# Side-chain replacements in a nanobody against an Actinomycetes ATPase domain

The starting design was a 124-residue nanobody, modelled against a strand and a neighbouring helical surface of an ATP-binding region (ATPase domain) protein from Actinomycetes. All structures here were predicted by computer, and every outcome was calculated from the modelled interface rather than measured.

Target sequence: MSADFELRCTISPDLGYIRGLLSIHGRHHGLSGERLEDLLVAVNEAVTNVLDHGGRAGLVIARAHERGITVEVLDSGGGLTAEHLKAAHVDPTGKSGFGLWVIQHLCDQVTLEQTDRGSVLSLHFHHRPDAVDSQERRTTGKSGPRRATP

Starting nanobody: DVQLVESGGGLVQPGGSLRLSCAASGFTIITYTMSWFRQAPGKEREFIGAIYPVPDAEYYAVSEKGRFTISRDNSKNTLYLQMNSLRPEDTAVYYCAALESLFGFPTEENSDYWGQGTLVTVSS

The predicted pose of the binder on its target:
């Protein structure tokens, strides 16, 4: 995307500001309705994990691109591991497991990378194909009455 | 009574650096979204980037990312733009602006206060 924008937010205990900024910029870049709410919830859980179980310091970096929106949550303390993600997927009742389960449920993809600056949890929100656009793009001549009756 | 005054512009060689300042009076920048714009001759005013009041958050046009950095010094009530790796196409009048909003998307149309601008010329 040639004219893309990047929002960078320092993580702080005041989650209202992060939510507000992501809401305004997410709408500006074409995310709305349930997908925007899913993003806001997932990011809220990720930031809370940094504050409660990580280094209490980090960044949220949101980037809009043609396939969707990616939000990176950097935990400067690096406390999150692949084992935490696996454990939460199997059993959400552990320490920070419910939040990580929610994140994995709401995002199209979640990846984790360890870096020199800490751990980076990447939350991917793909543009969901419009049902009309997806049907038109993938149309193979289906004309059955089962879906199109009314 | 509200005033924004840009300074630090001038003539610089390609590849060089400049730091622009924007001193605010009549209000405190702590509660404002502060932004930089520029306008090259014959072109529309162009958004460069912004810094939000709390928490510190930055928003940039990606084409300027990595070369330009916005910062502020709240004790001096001053906004800064550090420009590195300057190119002739960076030649423009640079403006700072203030928007009284915690979350607003800054535009030329919605900004509340503007400075008079400072000229940056990048030329051999």

Residues are numbered sequentially along each chain, without an antibody numbering scheme.

The nanobody's CDR2 loop and adjoining framework ran alongside the target strand, with Glu58 and Tyr60 making backbone hydrogen bonds to target Arg8 and Glu6. Binder Tyr59 lay between strand and helix, while Tyr52 met target Leu21 and His25. From CDR3, Leu102, Phe103 and Phe105 rested along the helix between target Tyr17 and His28. Each round tested one replacement against the baseline, the best design up to that point.

## Round 1: P55G

Replacing Pro55 in CDR2 with glycine was predicted to be beneficial, and the variant became the baseline. Proline had leaned on target Tyr17, whereas glycine made no consistent contact. Losing a contact does not explain a gain, but a more flexible backbone may have let the loop settle more comfortably.

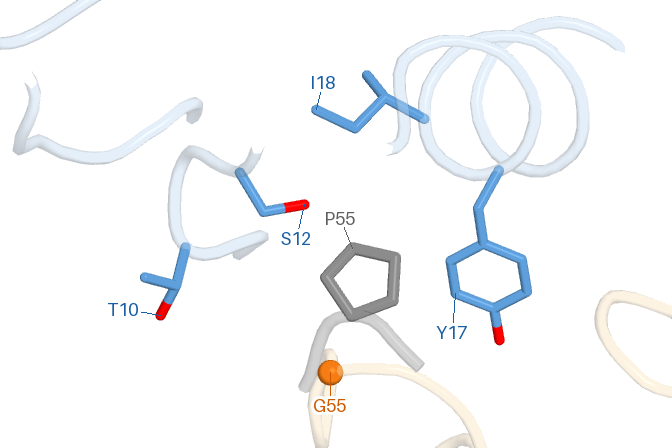
P55G beside target Thr10, Ser12, Tyr17 and Ile18, with the old side chain in gray, the new one in orange and target residues in blue. In every panel, a dashed line is a polar contact in that particular model; a bond that most other predictions lack is treated as absent in the text.

## Round 2: Y52G

Y52G, also in CDR2, was predicted to be strongly deleterious and was dropped. The tyrosine had rested against target Leu21 and hydrogen-bonded to His25. With glycine, the nanobody could not be placed reliably on the target, plausibly because removing the side chain took away both nonpolar surface and a polar anchor.

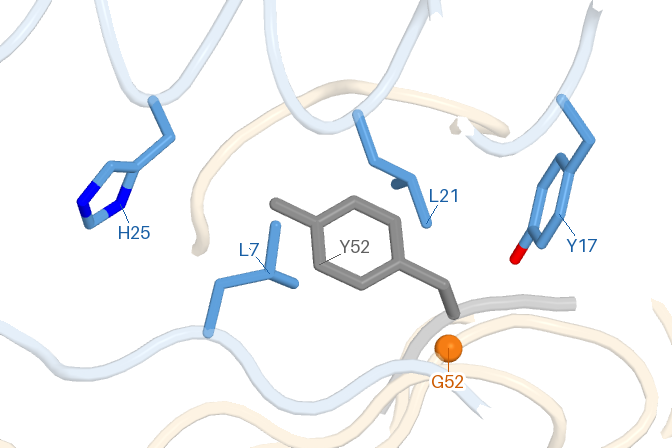
Y52G with target Leu7, Tyr17, Leu21 and His25.

## Round 3: Y52S

Serine at the same position came out neutral in the prediction, so Tyr52 stayed. Ser52 hydrogen-bonded to target Tyr17 in place of the old contacts with Leu21 and His25, and the nanobody shifted.

Binder Asp56 picked up contacts with target Thr10 and Tyr17. Meanwhile, binder Val54 left target Tyr17, and binder Tyr59 lost target His25 and His29. The small hydroxyl side chain seems to have supported another arrangement, with gains and losses roughly cancelling.

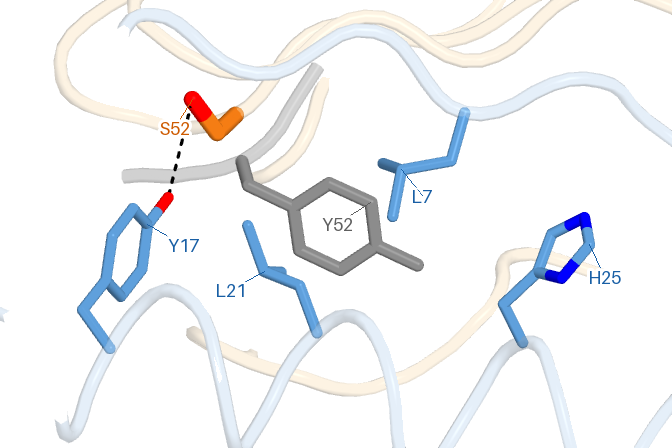
Y52S among target Leu7, Tyr17, Leu21 and His25.

## Round 4: E58R

The charge reversal E58R in CDR2 was predicted to be neutral and was not kept. Both residues made the same backbone hydrogen bond with target Arg8. Such pairing uses only main-chain atoms, which probably explains why the charge mattered so little.

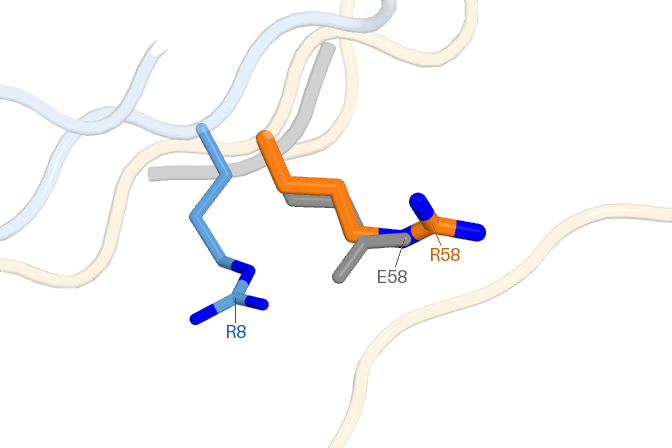
E58R next to target Arg8.

## Round 5: L102I

In CDR3, L102I had a neutral predicted effect, leaving the baseline unchanged. Leu102 had formed a hydrogen bond through its backbone to target Tyr17, while isoleucine only grazed target Leu21. The even trade suggests that neither contact contributed much.

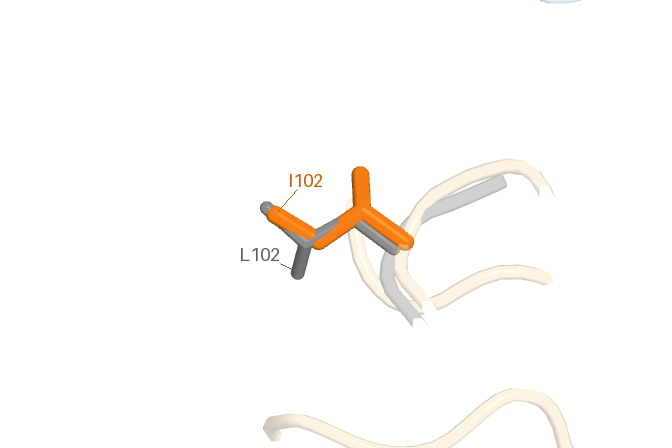
L102I, with the old binder laid onto the new pose and no target residue near enough to draw.

## Round 6: Y52M

Methionine at position 52 was predicted to be strongly deleterious and was set aside. Where tyrosine had engaged target Leu21 and His25, this variant yielded no dependable binding arrangement. Methionine is flexible and hydrophobic but lacks the hydroxyl shared by tyrosine and serine, which may have been the important difference.

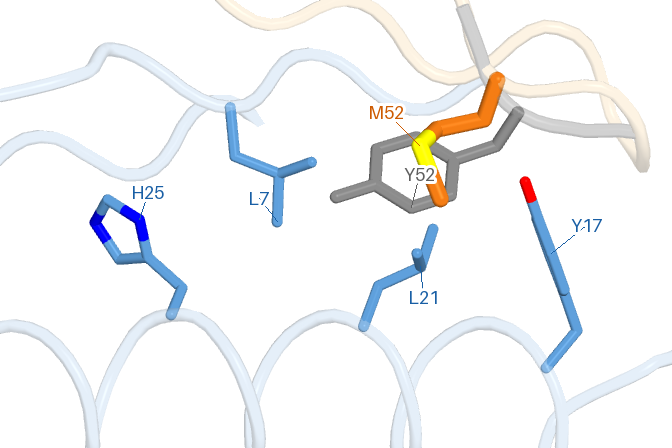
Y52M near target Leu7, Tyr17, Leu21 and His25.

## Round 7: I30S

The CDR1 replacement I30S was predicted to be beneficial and joined P55G in the baseline. Neither isoleucine nor serine touched the target consistently, so the contacts offer no explanation. A small polar residue might suit this loop better, but that is conjecture.

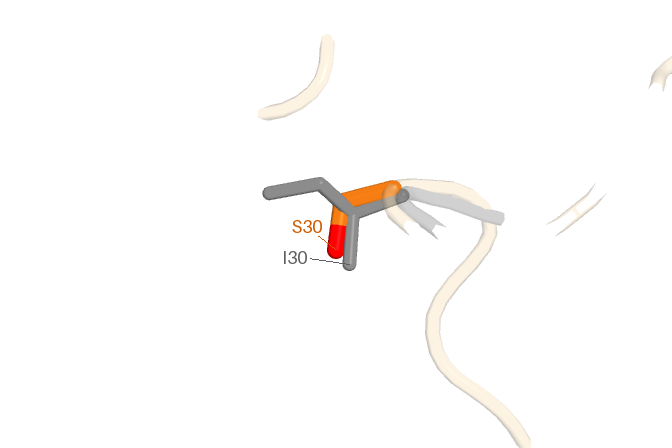
I30S, with no target residue close enough to be shown.

## Round 8: F105Y

Adding a hydroxyl to Phe105 in CDR3 was predicted to be deleterious, and phenylalanine was retained. Both rings lay against target His25 and His28, and the variant even gained a hydrogen bond from the binder's Val54 backbone to target Tyr17. These contacts do not account for the decline. Perhaps the hydroxyl lost some access to water without finding a partner.

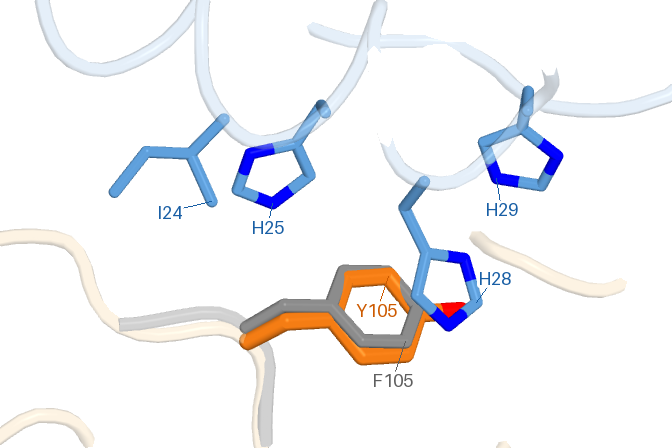
F105Y alongside target Ile24, His25, His28 and His29.

## Round 9: Y52L

For Y52L, the prediction was strongly deleterious, and the baseline stood. Tyr52 had been nestled against target Leu21 and His25, hydrogen-bonding to the histidine. With leucine, the nanobody's position became uncertain. As with methionine, hydrophobic bulk alone appeared insufficient at this partly polar site.

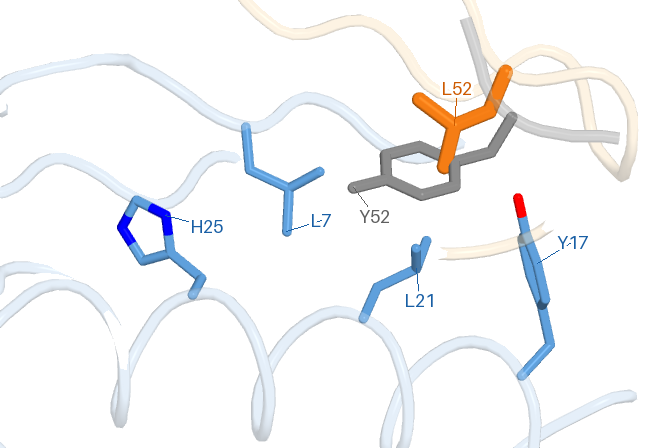
Y52L with target Leu7, Tyr17, Leu21 and His25 around it.

## Round 10: Y59S

Shrinking Tyr59 in CDR2 to serine was predicted to be deleterious, so the change was discarded. Tyrosine had touched target Phe5, Leu7 and His25 and hydrogen-bonded to His29. Serine kept only Leu7 and was probably too short to connect strand and helix. A new hydrogen bond between the binder's Val54 backbone and target Tyr17 apparently did not compensate.

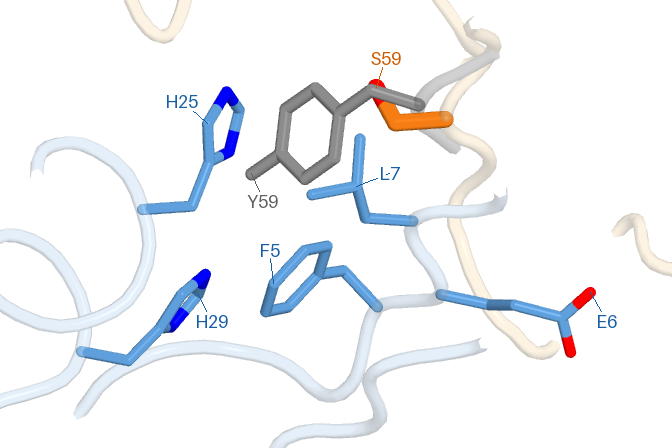
Y59S beside target Phe5, Leu7, His25 and His29.

## Round 11: Y52R

Arginine in place of Tyr52 was predicted to be strongly deleterious and went no further. The tyrosine's contacts with target Leu21 and His25 gave way to a complex too uncertain to interpret. Arginine can donate hydrogen bonds, but its length and positive charge likely made it a poor substitute for an uncharged hydroxyl.

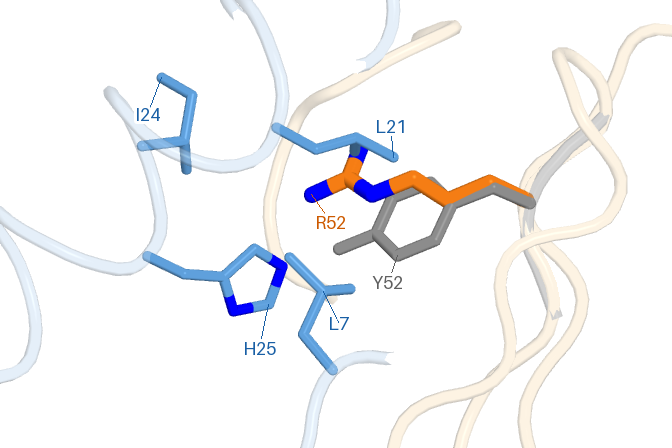
Y52R laid onto the earlier design's pose, with target Leu7, Leu21, Ile24 and His25.

## Round 12: F103R

F103R in CDR3 had a deleterious predicted effect and was not adopted. Phenylalanine had covered target Tyr17, Gly20, Leu21 and Ile24, a largely nonpolar patch where glycine leaves room for a ring. Arginine found no lasting contact. The backbones of binder Pro53, Asp56 and Ala57 gained hydrogen bonds to target Tyr17, but the lost hydrophobic cover seems to have mattered more.

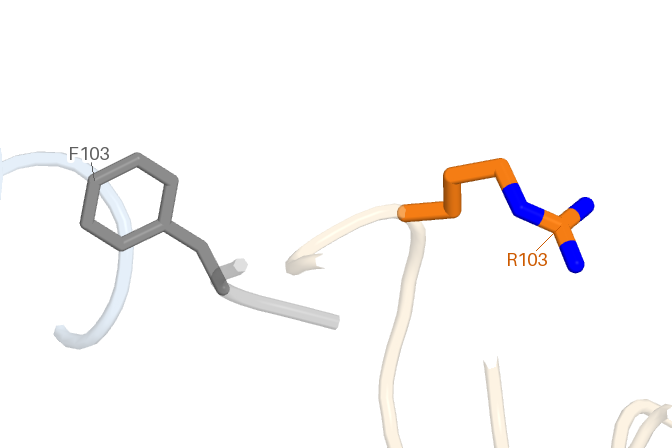
F103R, with the old binder superimposed on the new pose and no target residue within drawing range.

## Round 13: Y59I

Isoleucine at position 59 was predicted to be neutral, and the baseline kept its tyrosine. Ile59 still reached target Phe5, Leu7 and His25, although the hydrogen bond to His29 disappeared. This suggests that filling the space between strand and helix mattered more than that bond or an aromatic ring.

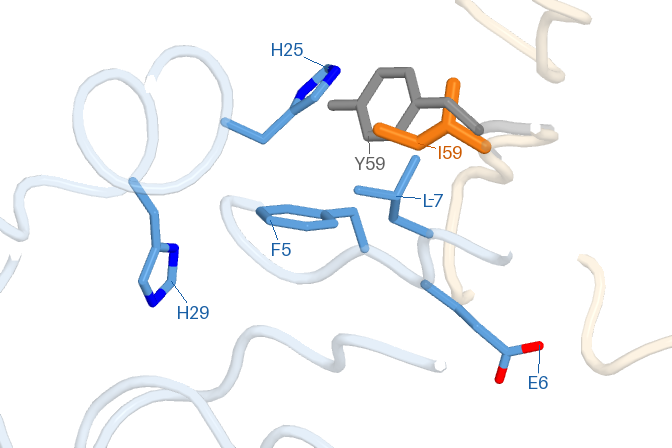
Y59I among target Phe5, Leu7, His25 and His29.

## Round 14: F105P

Proline at position 105 was predicted to be beneficial and was carried forward with I30S/P55G. It preserved phenylalanine's contacts with target His25 and His28 and added Ile24. In CDR2, the backbones of Pro53, Gly55 and Asp56 also gained hydrogen bonds to target Tyr17. Proline's compact, nonpolar ring may have fitted the helix more closely while restraining CDR3, letting both loops sit better.

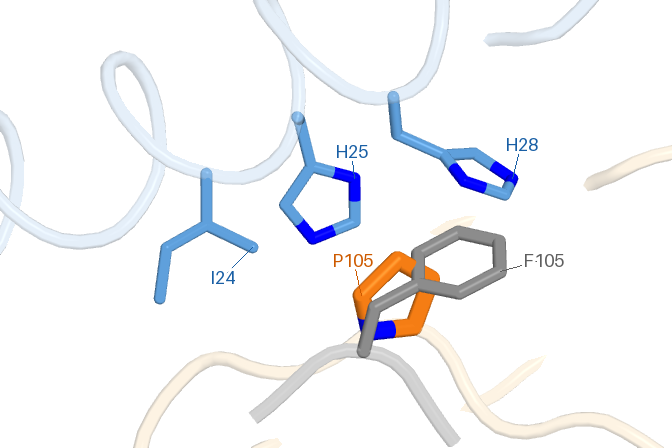
F105P against target Ile24, His25 and His28.

## Round 15: Y59V

Y59V was predicted to be strongly deleterious, and Tyr59 remained. Valine still met target Phe5 and His25 but lost Leu7 and the hydrogen bond to His29. Elsewhere, binder Tyr52 no longer pressed against target His25, and binder Pro53 and Gly55 lost their hydrogen bonds to target Tyr17.

Isoleucine and serine had both reached target Leu7 and fared better, so that contact may be especially important. They were tested before F105P entered the baseline, however, which makes the comparison imperfect.

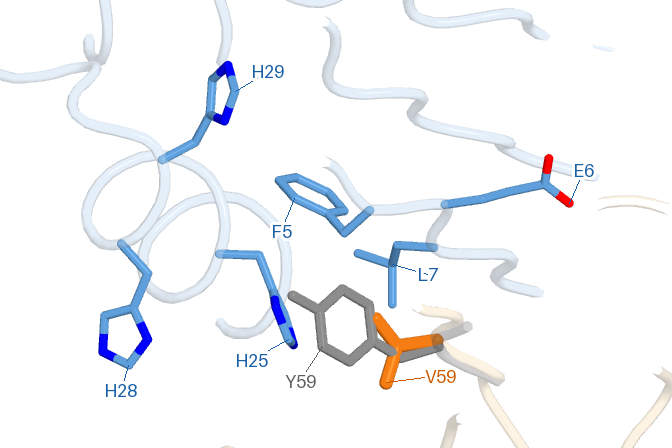
Y59V with target Phe5, Leu7, His25, His28 and His29.

## The resulting design: I30S/P55G/F105P

The best design overall carried I30S/P55G/F105P. It was predicted to be far better than the start, and its interface was modelled with confidence.

Final nanobody: DVQLVESGGGLVQPGGSLRLSCAASGFTISTYTMSWFRQAPGKEREFIGAIYPVGDAEYYAVSEKGRFTISRDNSKNTLYLQMNSLRPEDTAVYYCAALESLFGPPTEENSDYWGQGTLVTVSS

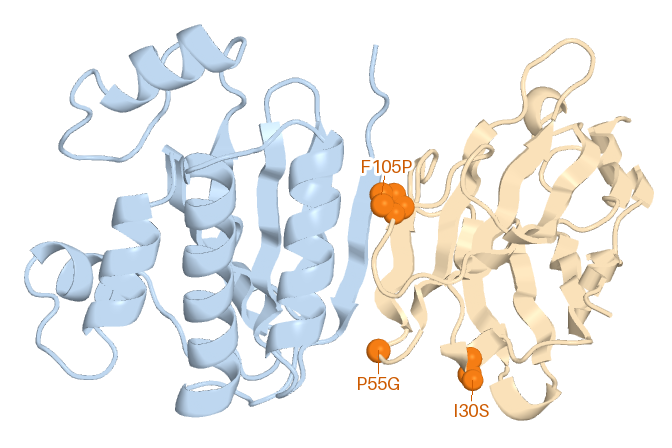
The whole final complex, with the target in pale blue, the binder in pale orange and I30S/P55G/F105P as orange spheres.

## What this target wants from a binder

The predictions favored a binder that paired its backbone with the target strand and covered the adjacent helix. Binder positions 58 and 60 supplied the pairing with target Arg8 and Glu6, and position 58 tolerated either charge.

At binder position 52, they favored tyrosine against target Leu21 and His25, with serine a comparable option in a shifted arrangement. Position 59 was best served by tyrosine or isoleucine, which reached target Phe5, Leu7 and His25 together.

Along the helix, the models preferred nonpolar rings: binder Phe103 over the patch around target Gly20, and compact Pro105 against target Ile24, His25 and His28. They also favored glycine at binder position 55, in the turn whose backbone engaged target Tyr17, and serine at 30, for reasons the contacts left open.

The binder choices predicted to be worth avoiding were glycine, methionine, leucine or arginine at 52, serine or valine at 59, arginine at 103 and tyrosine at 105.